How a two-helix face meets a RelE/ParE family toxin: a study in substitutions

The target is a bacterial toxin of the RelE/ParE family, the toxic half of a type II toxin-antitoxin system, in which a partner protein normally keeps the toxin in check. The sequence used may be a single domain of it. The binder is a small designed protein of 81 residues. Structures and outcomes alike were computed, not measured, so the effects described here are plausible predictions that no experiment has confirmed.

Target sequence: MPSSFRMSAKAVEDLKLIGLFMLQRWGRDQRNTYLHKLDESFHLLSEQPFSGAVCDDIRRGYRVYHVGRHLIFYRLVASRVEIIRILHERMNVEGQMGDSKGR

Starting binder sequence: MKNVEKLKELLKKSDSDDEEKIADDFKDALFYGKFDYVAEKPGDMDSSEFSAVLSFQIKIETLSLDELRKAARAFIAFVEQ

Predicted structure:
Amino acid sequence: MPSSFRMSAKAVEDLKLIGLFMLQRWGRDQRNTYLHKLDESFHLLSEQPFSGAVCDDIRRGYRVYHVGRHLIFYRLVASRVEIIRILHERMNVEGQMGDSKGR
Amino acid sequence: MKNVEKLKELLKKSDSDDEEKIADDFKDALFYGKFDYVAEKPGDMDSSEFSAVLSFQIKIETLSLDELRKAARAFIAFVEQ
Repeated sequence: MPSSFRMSAKAVEDLKLIGLFMLQRWGRDQRNTYLHKLDESFHLLSEQPFSGAVCDDIRRGYRVYHVGRHLIFYRLVASRVEIIRILHERMNVEGQMGDSKGR
Repeated sequence: MKNVEKLKELLKKSDSDDEEKIADDFKDALFYGKFDYVAEKPGDMDSSEFSAVLSFQIKIETLSLDELRKAARAFIAFVEQ
């Protein structure tokens, strides 16, 4: 059975900004290809939610999955995958994640 | 609404300078207009909503300039009703 996922408001904004960056640097075709690659990864995680590594040291209960140049941070809530953030692999992850709760 | 206003501006500027750039501007405003429309709903975006954004993106990439104008008019009417 296909599973579903949900995207947090911050993850949606992350995705929008990734698309804008890809468009500016690589053009529309590369942006479209990359967004579809991200979508495939979301569906993979919804079907195989343990594919990402545990990252409790950043946030309790979060997992991280690496795709392309980005890290997908997600968690399981009542057996549903929630995509929390999509951050570039070079970003200061603790600074980016800290704004959601502990600041 | 920013992307809706951009679509309205593009529809008024049917001058012929650069059809490829005008078409690209329509595609971007439509894509991000759809993205914003789905994202402005209360709550998180679910998988079916994101899939709809990607399907819309795929379709608009195949449209001619005239078809993009039609899509822009339809989108504006849908969003503003």

The site on the target has three characters. Its helices offer a nonpolar strip, including V12, L15, L20, L35 and F42. Beside this lies a basic region formed by K16, R28 and R31, with the polar residues N32 and H36 nearby. The third part is a loop, S3 to S8, whose backbone is open to hydrogen bonding. The starting binder met this surface with two helices and the loop between them. On its helix 2, D24, D28 and D36 faced the target's basic residues, while F31, Y32 and F35 supplied aromatic contact. On its helix 3, F50 and L54 lay against the target's helices, Q57 hydrogen-bonded to N32 and H36, and E61 paired with R28 and R31. In between, binder residues M45 and S47 made backbone hydrogen bonds with the target's M7 and F5. Each design below was compared with the parent sequence, meaning the best binder found up to that point.

Engineered into the parent sequence, the G43P mutation was predicted to loosen binding to the target greatly. G43 sat in the binder's connecting loop and had no steady contact with the target, and the model could not place P43 reliably. Proline is more rigid than glycine, so it may have disturbed the neighboring residues that did touch the target, though the contacts do not show this. G43 was kept.

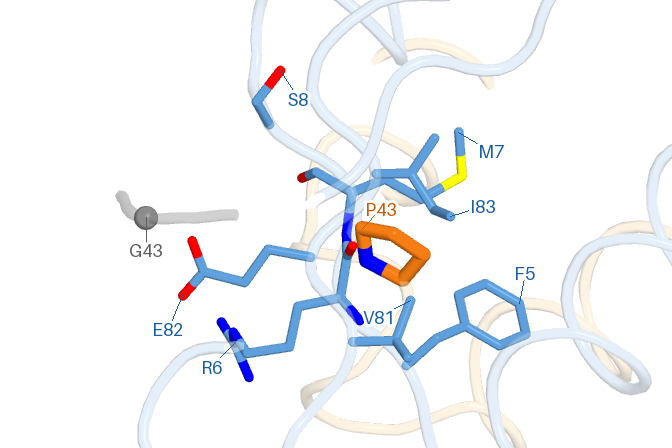
G43P in the binder's loop, laid onto the earlier design's pose, with the old side chain in gray, the new one in orange and target residues including M7, S8 and E82 in blue. Only one of the repeated predictions is pictured each time, with dashes for its possible hydrogen bonds; the text counts only contacts that most of the models share.

The Y32R variant of the binder was predicted to lose affinity. On helix 2, Y32 had rested against the target's K16 and L20, and its side chain had hydrogen-bonded to the backbone of L20. No dependable position emerged for R32. A likely reason is charge, since arginine brought a positive group close to the target's positive K16. The parent sequence kept its tyrosine.

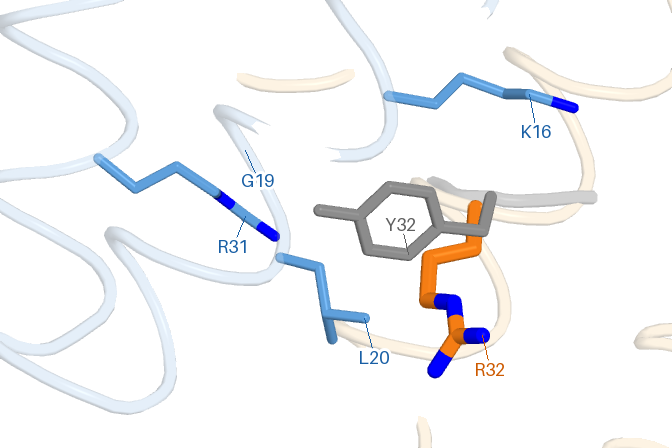
Y32R on binder helix 2, beside target residues K16, G19, L20 and R31.

Regarding the target, the variant carrying F50R and Q57K together was computed to be a much worse binder than the parent sequence. Both positions are on helix 3. F50 had contacted the target's L15, D39 and F42, while Q57 had touched N32 and hydrogen-bonded to N32 and H36. Neither replacement settled into a clear position. A charged arginine probably suited the nonpolar surroundings of L15 and F42 poorly, but the two mutations were not tested apart. Neither was adopted.

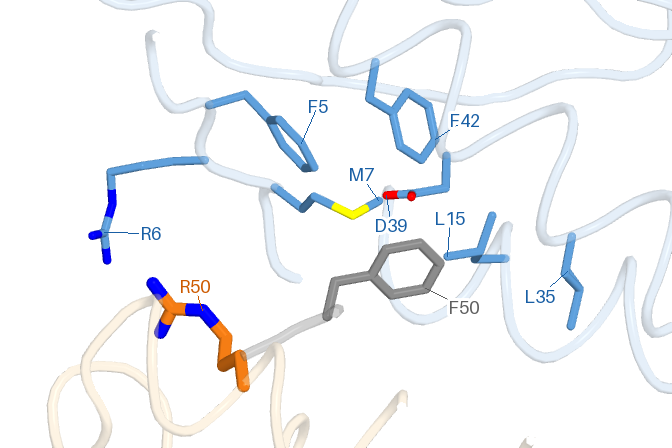
F50R on binder helix 3, laid onto the earlier design's pose, near target residues L15, L35, D39 and F42.

All told, the D44L variant was predicted to bind the target no differently. D44, in the binder's loop, had lain against the target's R6, M7 and S8, with its negative charge uncomfortably near E82. L44 touched the same three residues and E82 as well. The largely preserved contacts fit the unchanged prediction, and D44 stayed in place.

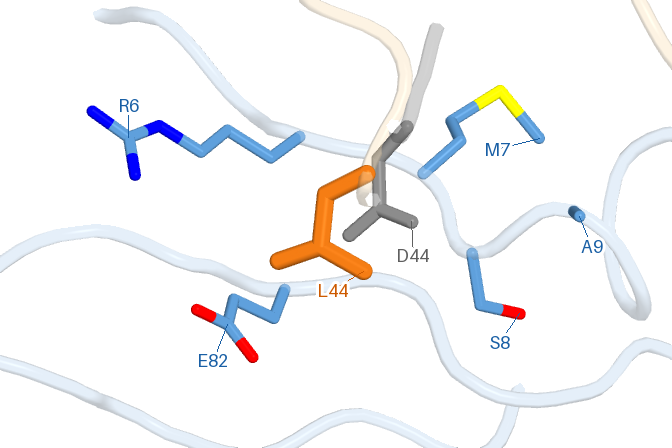
D44L in the binder's loop, facing target residues R6, M7, S8 and E82.

The K27Q variant was expected to bind the target worse. K27, on helix 2, had lain alongside the target's R28, and Q27 had no well-defined place there. Charge alone would have suggested the opposite result, because the mutation removed a positive group from beside an arginine. The contacts leave the loss unexplained. The parent sequence retained K27.

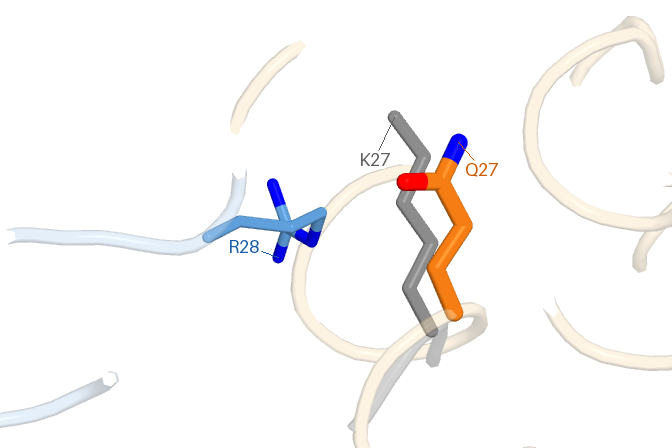
K27Q on binder helix 2, next to target residue R28.

Should E61Q be adopted, the model expected the target to be held much more weakly. E61, on helix 3, had formed salt bridges with the target's R28 and R31. Q61 is similar in size but neutral, and its position was uncertain. The simplest inference is that this basic part of the target favors a full negative charge. E61 remained.

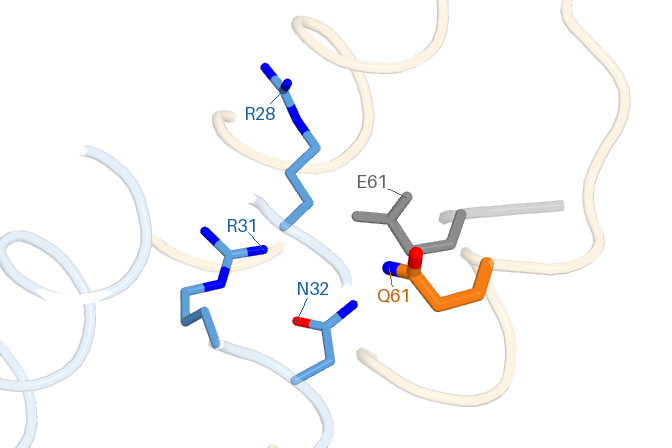
E61Q on binder helix 3, near target residues R28, R31 and N32.

Engineered into the parent sequence, the M45F mutation was predicted to loosen binding to the target. M45, in the binder's loop, had shared a backbone-to-backbone hydrogen bond with the target's M7 while its side chain touched V12. The model gave F45 no firm placement. Both side chains are nonpolar, so polarity does not account for the loss, and the contacts offer no clearer reason. M45 was kept.

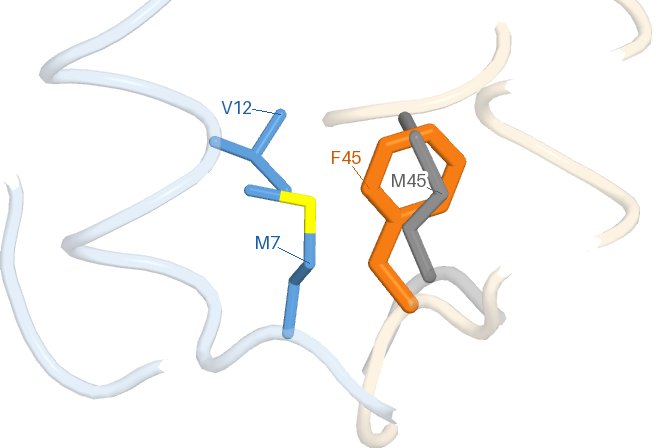
M45F in the binder's loop, beside target residues M7 and V12.

The S47T variant of the binder was predicted to lose affinity. S47, at the start of the contacts made by helix 3, had sat against the target's S4 and F5 and joined F5 through a backbone-to-backbone hydrogen bond. T47 could not be positioned with confidence. Threonine is bulkier than serine by one methyl group, which may have been too much in this close contact. Serine stayed.

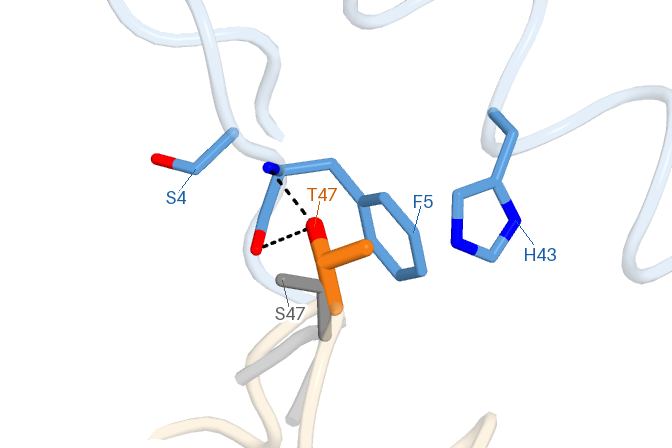
S47T on binder helix 3, near target residues S4, F5 and H43.

Regarding the target, the variant with A39Q and D46S was predicted to be a much worse binder than the parent sequence. A39, on helix 2, had made only slight contact with the target's V12, and D46, in the loop, had lightly touched F5 and R6. Neither new side chain had a trustworthy position. A larger, polar glutamine near V12 could have been unfavorable, but the mutations came together and the blame cannot be assigned. Both were set aside.

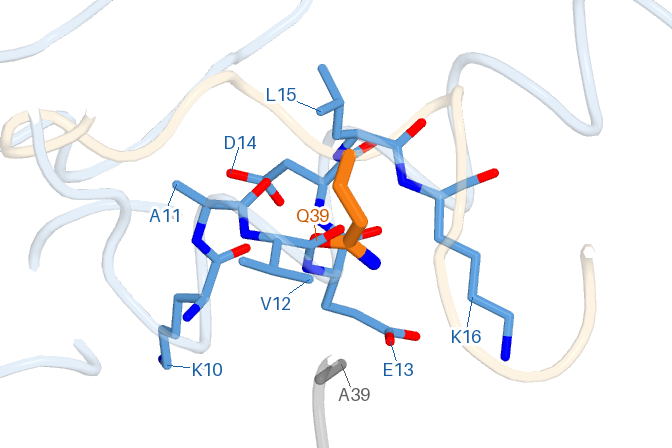
A39Q on binder helix 2, laid onto the earlier design's pose, near target residues V12, L15 and K16.

All told, the F50L variant was predicted to bind the target more strongly. On helix 3, F50 had contacted the target's L15, D39 and F42. L50 kept L15 and F42, gave up D39 and reached F5. A smaller nonpolar side chain may have fitted this mostly nonpolar patch more comfortably. F50L was carried forward into the parent sequence.

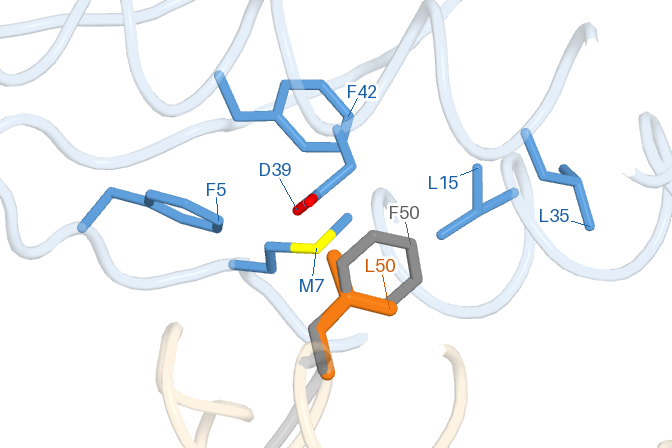
F50L on binder helix 3, among target residues F5, L15, D39 and F42.

The variant combining D28W and Y32I was predicted to bind the target much worse. On helix 2, D28 had formed salt bridges with the target's R28 and R31 and touched L23. Y32 had contacted K16, L20 and R31, with side-chain hydrogen bonds to the backbone of G19 and L20. Both replacements lacked a clear pose. Loss of the negative charge facing two arginines is a reasonable suspect, although the pair was never separated. The parent sequence kept D28 and Y32.

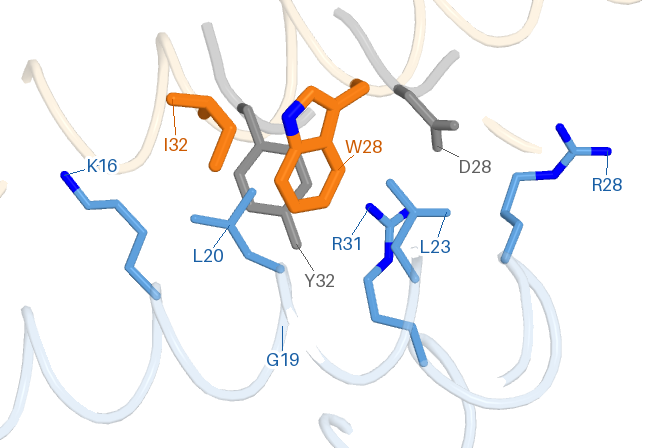
D28W and Y32I on binder helix 2, near target residues L20, L23, R28 and R31.

Should Y32F and M45W be adopted together, the target was predicted to be held more tightly. F32 gave up the tyrosine's hydrogen bonds and its contact with the target's K16, but lay against G19, L20, L23 and R31. In the loop, W45 preserved the backbone hydrogen bond with M7 and touched both M7 and V12. Elsewhere, the binder's L50 gained contact with D39, while D44 lost contact with R6. Greater nonpolar contact may have helped, but neither mutation can claim the gain alone. Both were carried forward.

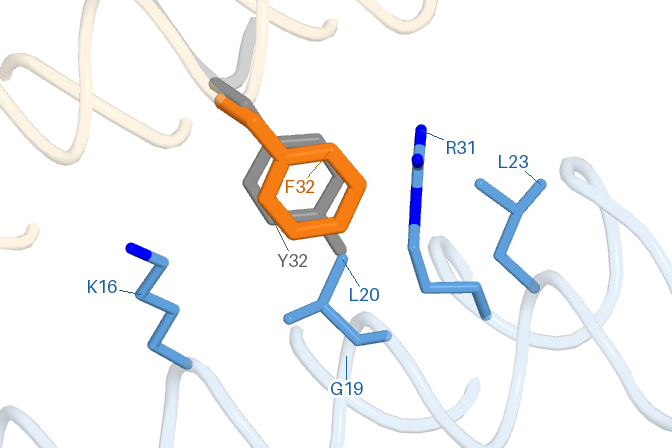
Y32F on binder helix 2, against target residues G19, L20, L23 and R31.

Engineered into the parent sequence, the I58E mutation was predicted to preserve binding to the target. I58, on helix 3, had rested against the target's H36. E58 maintained that contact and added a hydrogen bond to the same histidine. The position seems able to accept either a nonpolar or an acidic side chain. With no predicted advantage, I58 stayed.

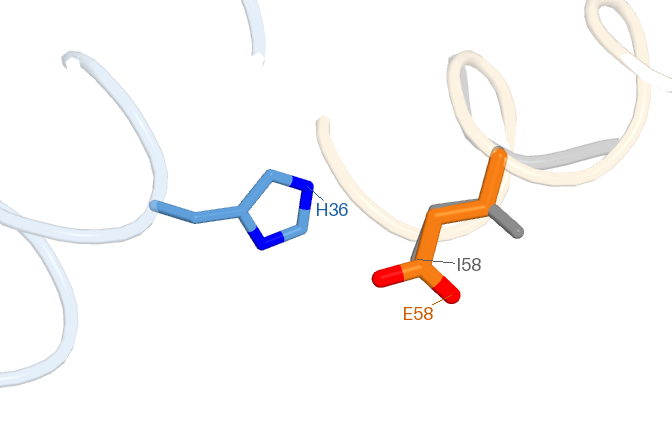
I58E on binder helix 3, facing target residue H36.

The Q57M variant of the binder was predicted to lose a great deal of affinity. Q57, on helix 3, had touched the target's N32 and hydrogen-bonded to H36. M57 still touched N32, but the hydrogen bond was gone, and the binder's F32 also lost its contact with R31. Methionine's nonpolar side chain probably could not replace what glutamine offered this polar spot. Q57 was retained.

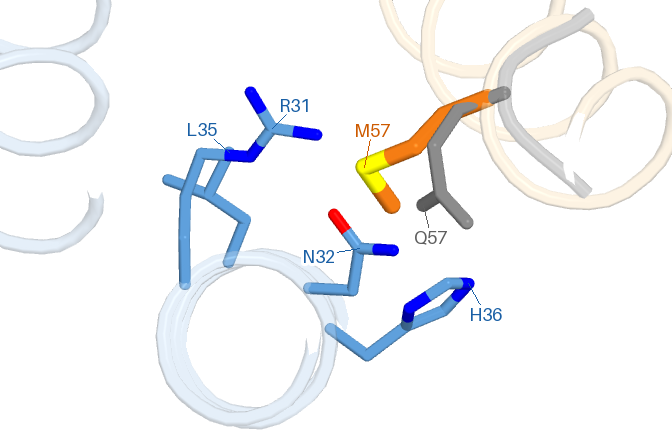
Q57M on binder helix 3, near target residues R31, N32 and H36.

Regarding the target, the variant with D36R and L54F was predicted to be a much worse binder than the parent sequence. On helix 2, D36 had formed a salt bridge with the target's K16, whereas R36 set two positive charges near each other. On helix 3, F54 kept L54's contacts with H36 and D39 and added L35. The binder's S47 gained a hydrogen bond to the backbone of S3, and its E61 moved away from the like-charged D29. The charge reversal is the likelier culprit, but the test did not isolate it. Neither mutation was kept.

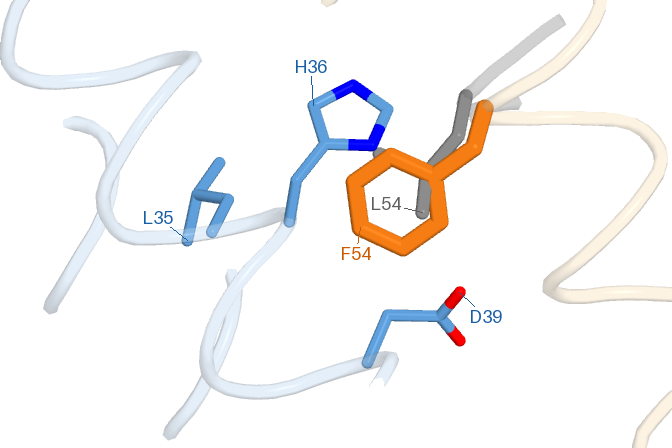
L54F on binder helix 3, against target residues L35, H36 and D39.

All told, the P42N variant was predicted to bind the target far more strongly. Neither P42 nor N42, in the binder's loop, had a steady contact with the target. Nearby, D44 lost its contact with M7 and its unfavorable closeness to E82. Removing a rigid proline may have let the loop settle better, but the contacts are too few to explain so large a gain. P42N was carried forward.

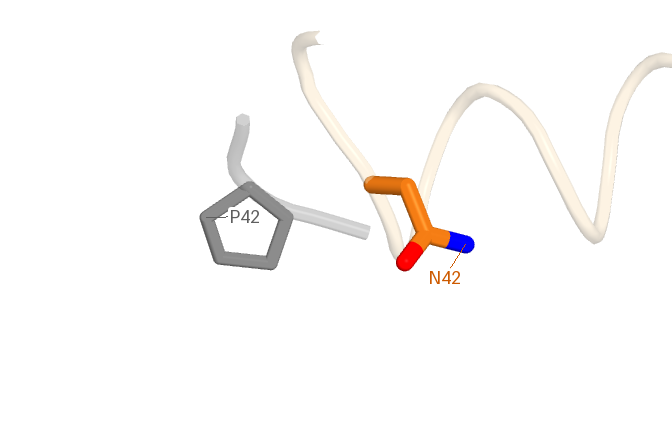
P42N in the binder's loop, where no target residue lies close enough to be drawn.

The D44E variant was predicted to bind the target about as well. D44, in the loop, had touched the target's S8 and hydrogen-bonded to the backbone of A9. E44 kept S8 but exchanged that hydrogen bond for a salt bridge with R6, and the binder's W45 gained contact with M7. One polar interaction seems to have stood in for another. The parent sequence kept D44.

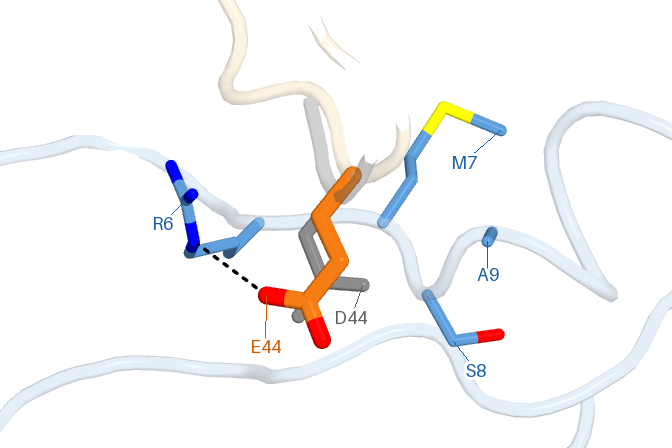
D44E in the binder's loop, near target residues R6, M7, S8 and A9.

The best design overall therefore carried Y32F, P42N, M45W and F50L, and it was predicted to bind far more strongly than the starting binder.

Final binder sequence: MKNVEKLKELLKKSDSDDEEKIADDFKDALFFGKFDYVAEKNGDWDSSELSAVLSFQIKIETLSLDELRKAARAFIAFVEQ

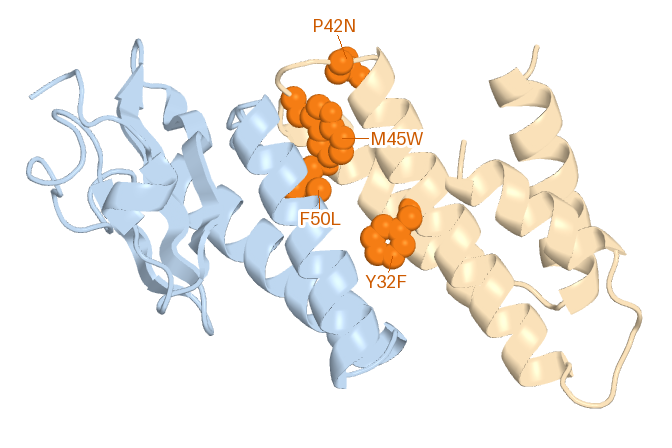
The whole final complex, with the target in pale blue, the binder in pale orange and the side chains that differ from the start as orange spheres.

What the predictions favor for this target is a binder that matches each part of the site in kind. Facing the basic residues R28 and R31, they favor acidic side chains: E61 is the clearest case, since merely neutralizing it was costly, while D28 and D36, the latter opposite K16, are supported only by paired changes. Against the nonpolar strip, position 50 favors leucine over phenylalanine, and arginine there fared badly in a pair. At position 32, arginine is best avoided; phenylalanine looks promising, but it was tested only alongside tryptophan at position 45, where phenylalanine alone did worse than methionine. Position 57 favors glutamine, which can hydrogen-bond to H36, and position 47 favors the small serine next to F5. Positions 44 and 58 appear tolerant. In the loop, proline is predicted to be harmful at 43, and asparagine is strongly preferred to proline at 42, a reminder that residues without target contacts can still matter.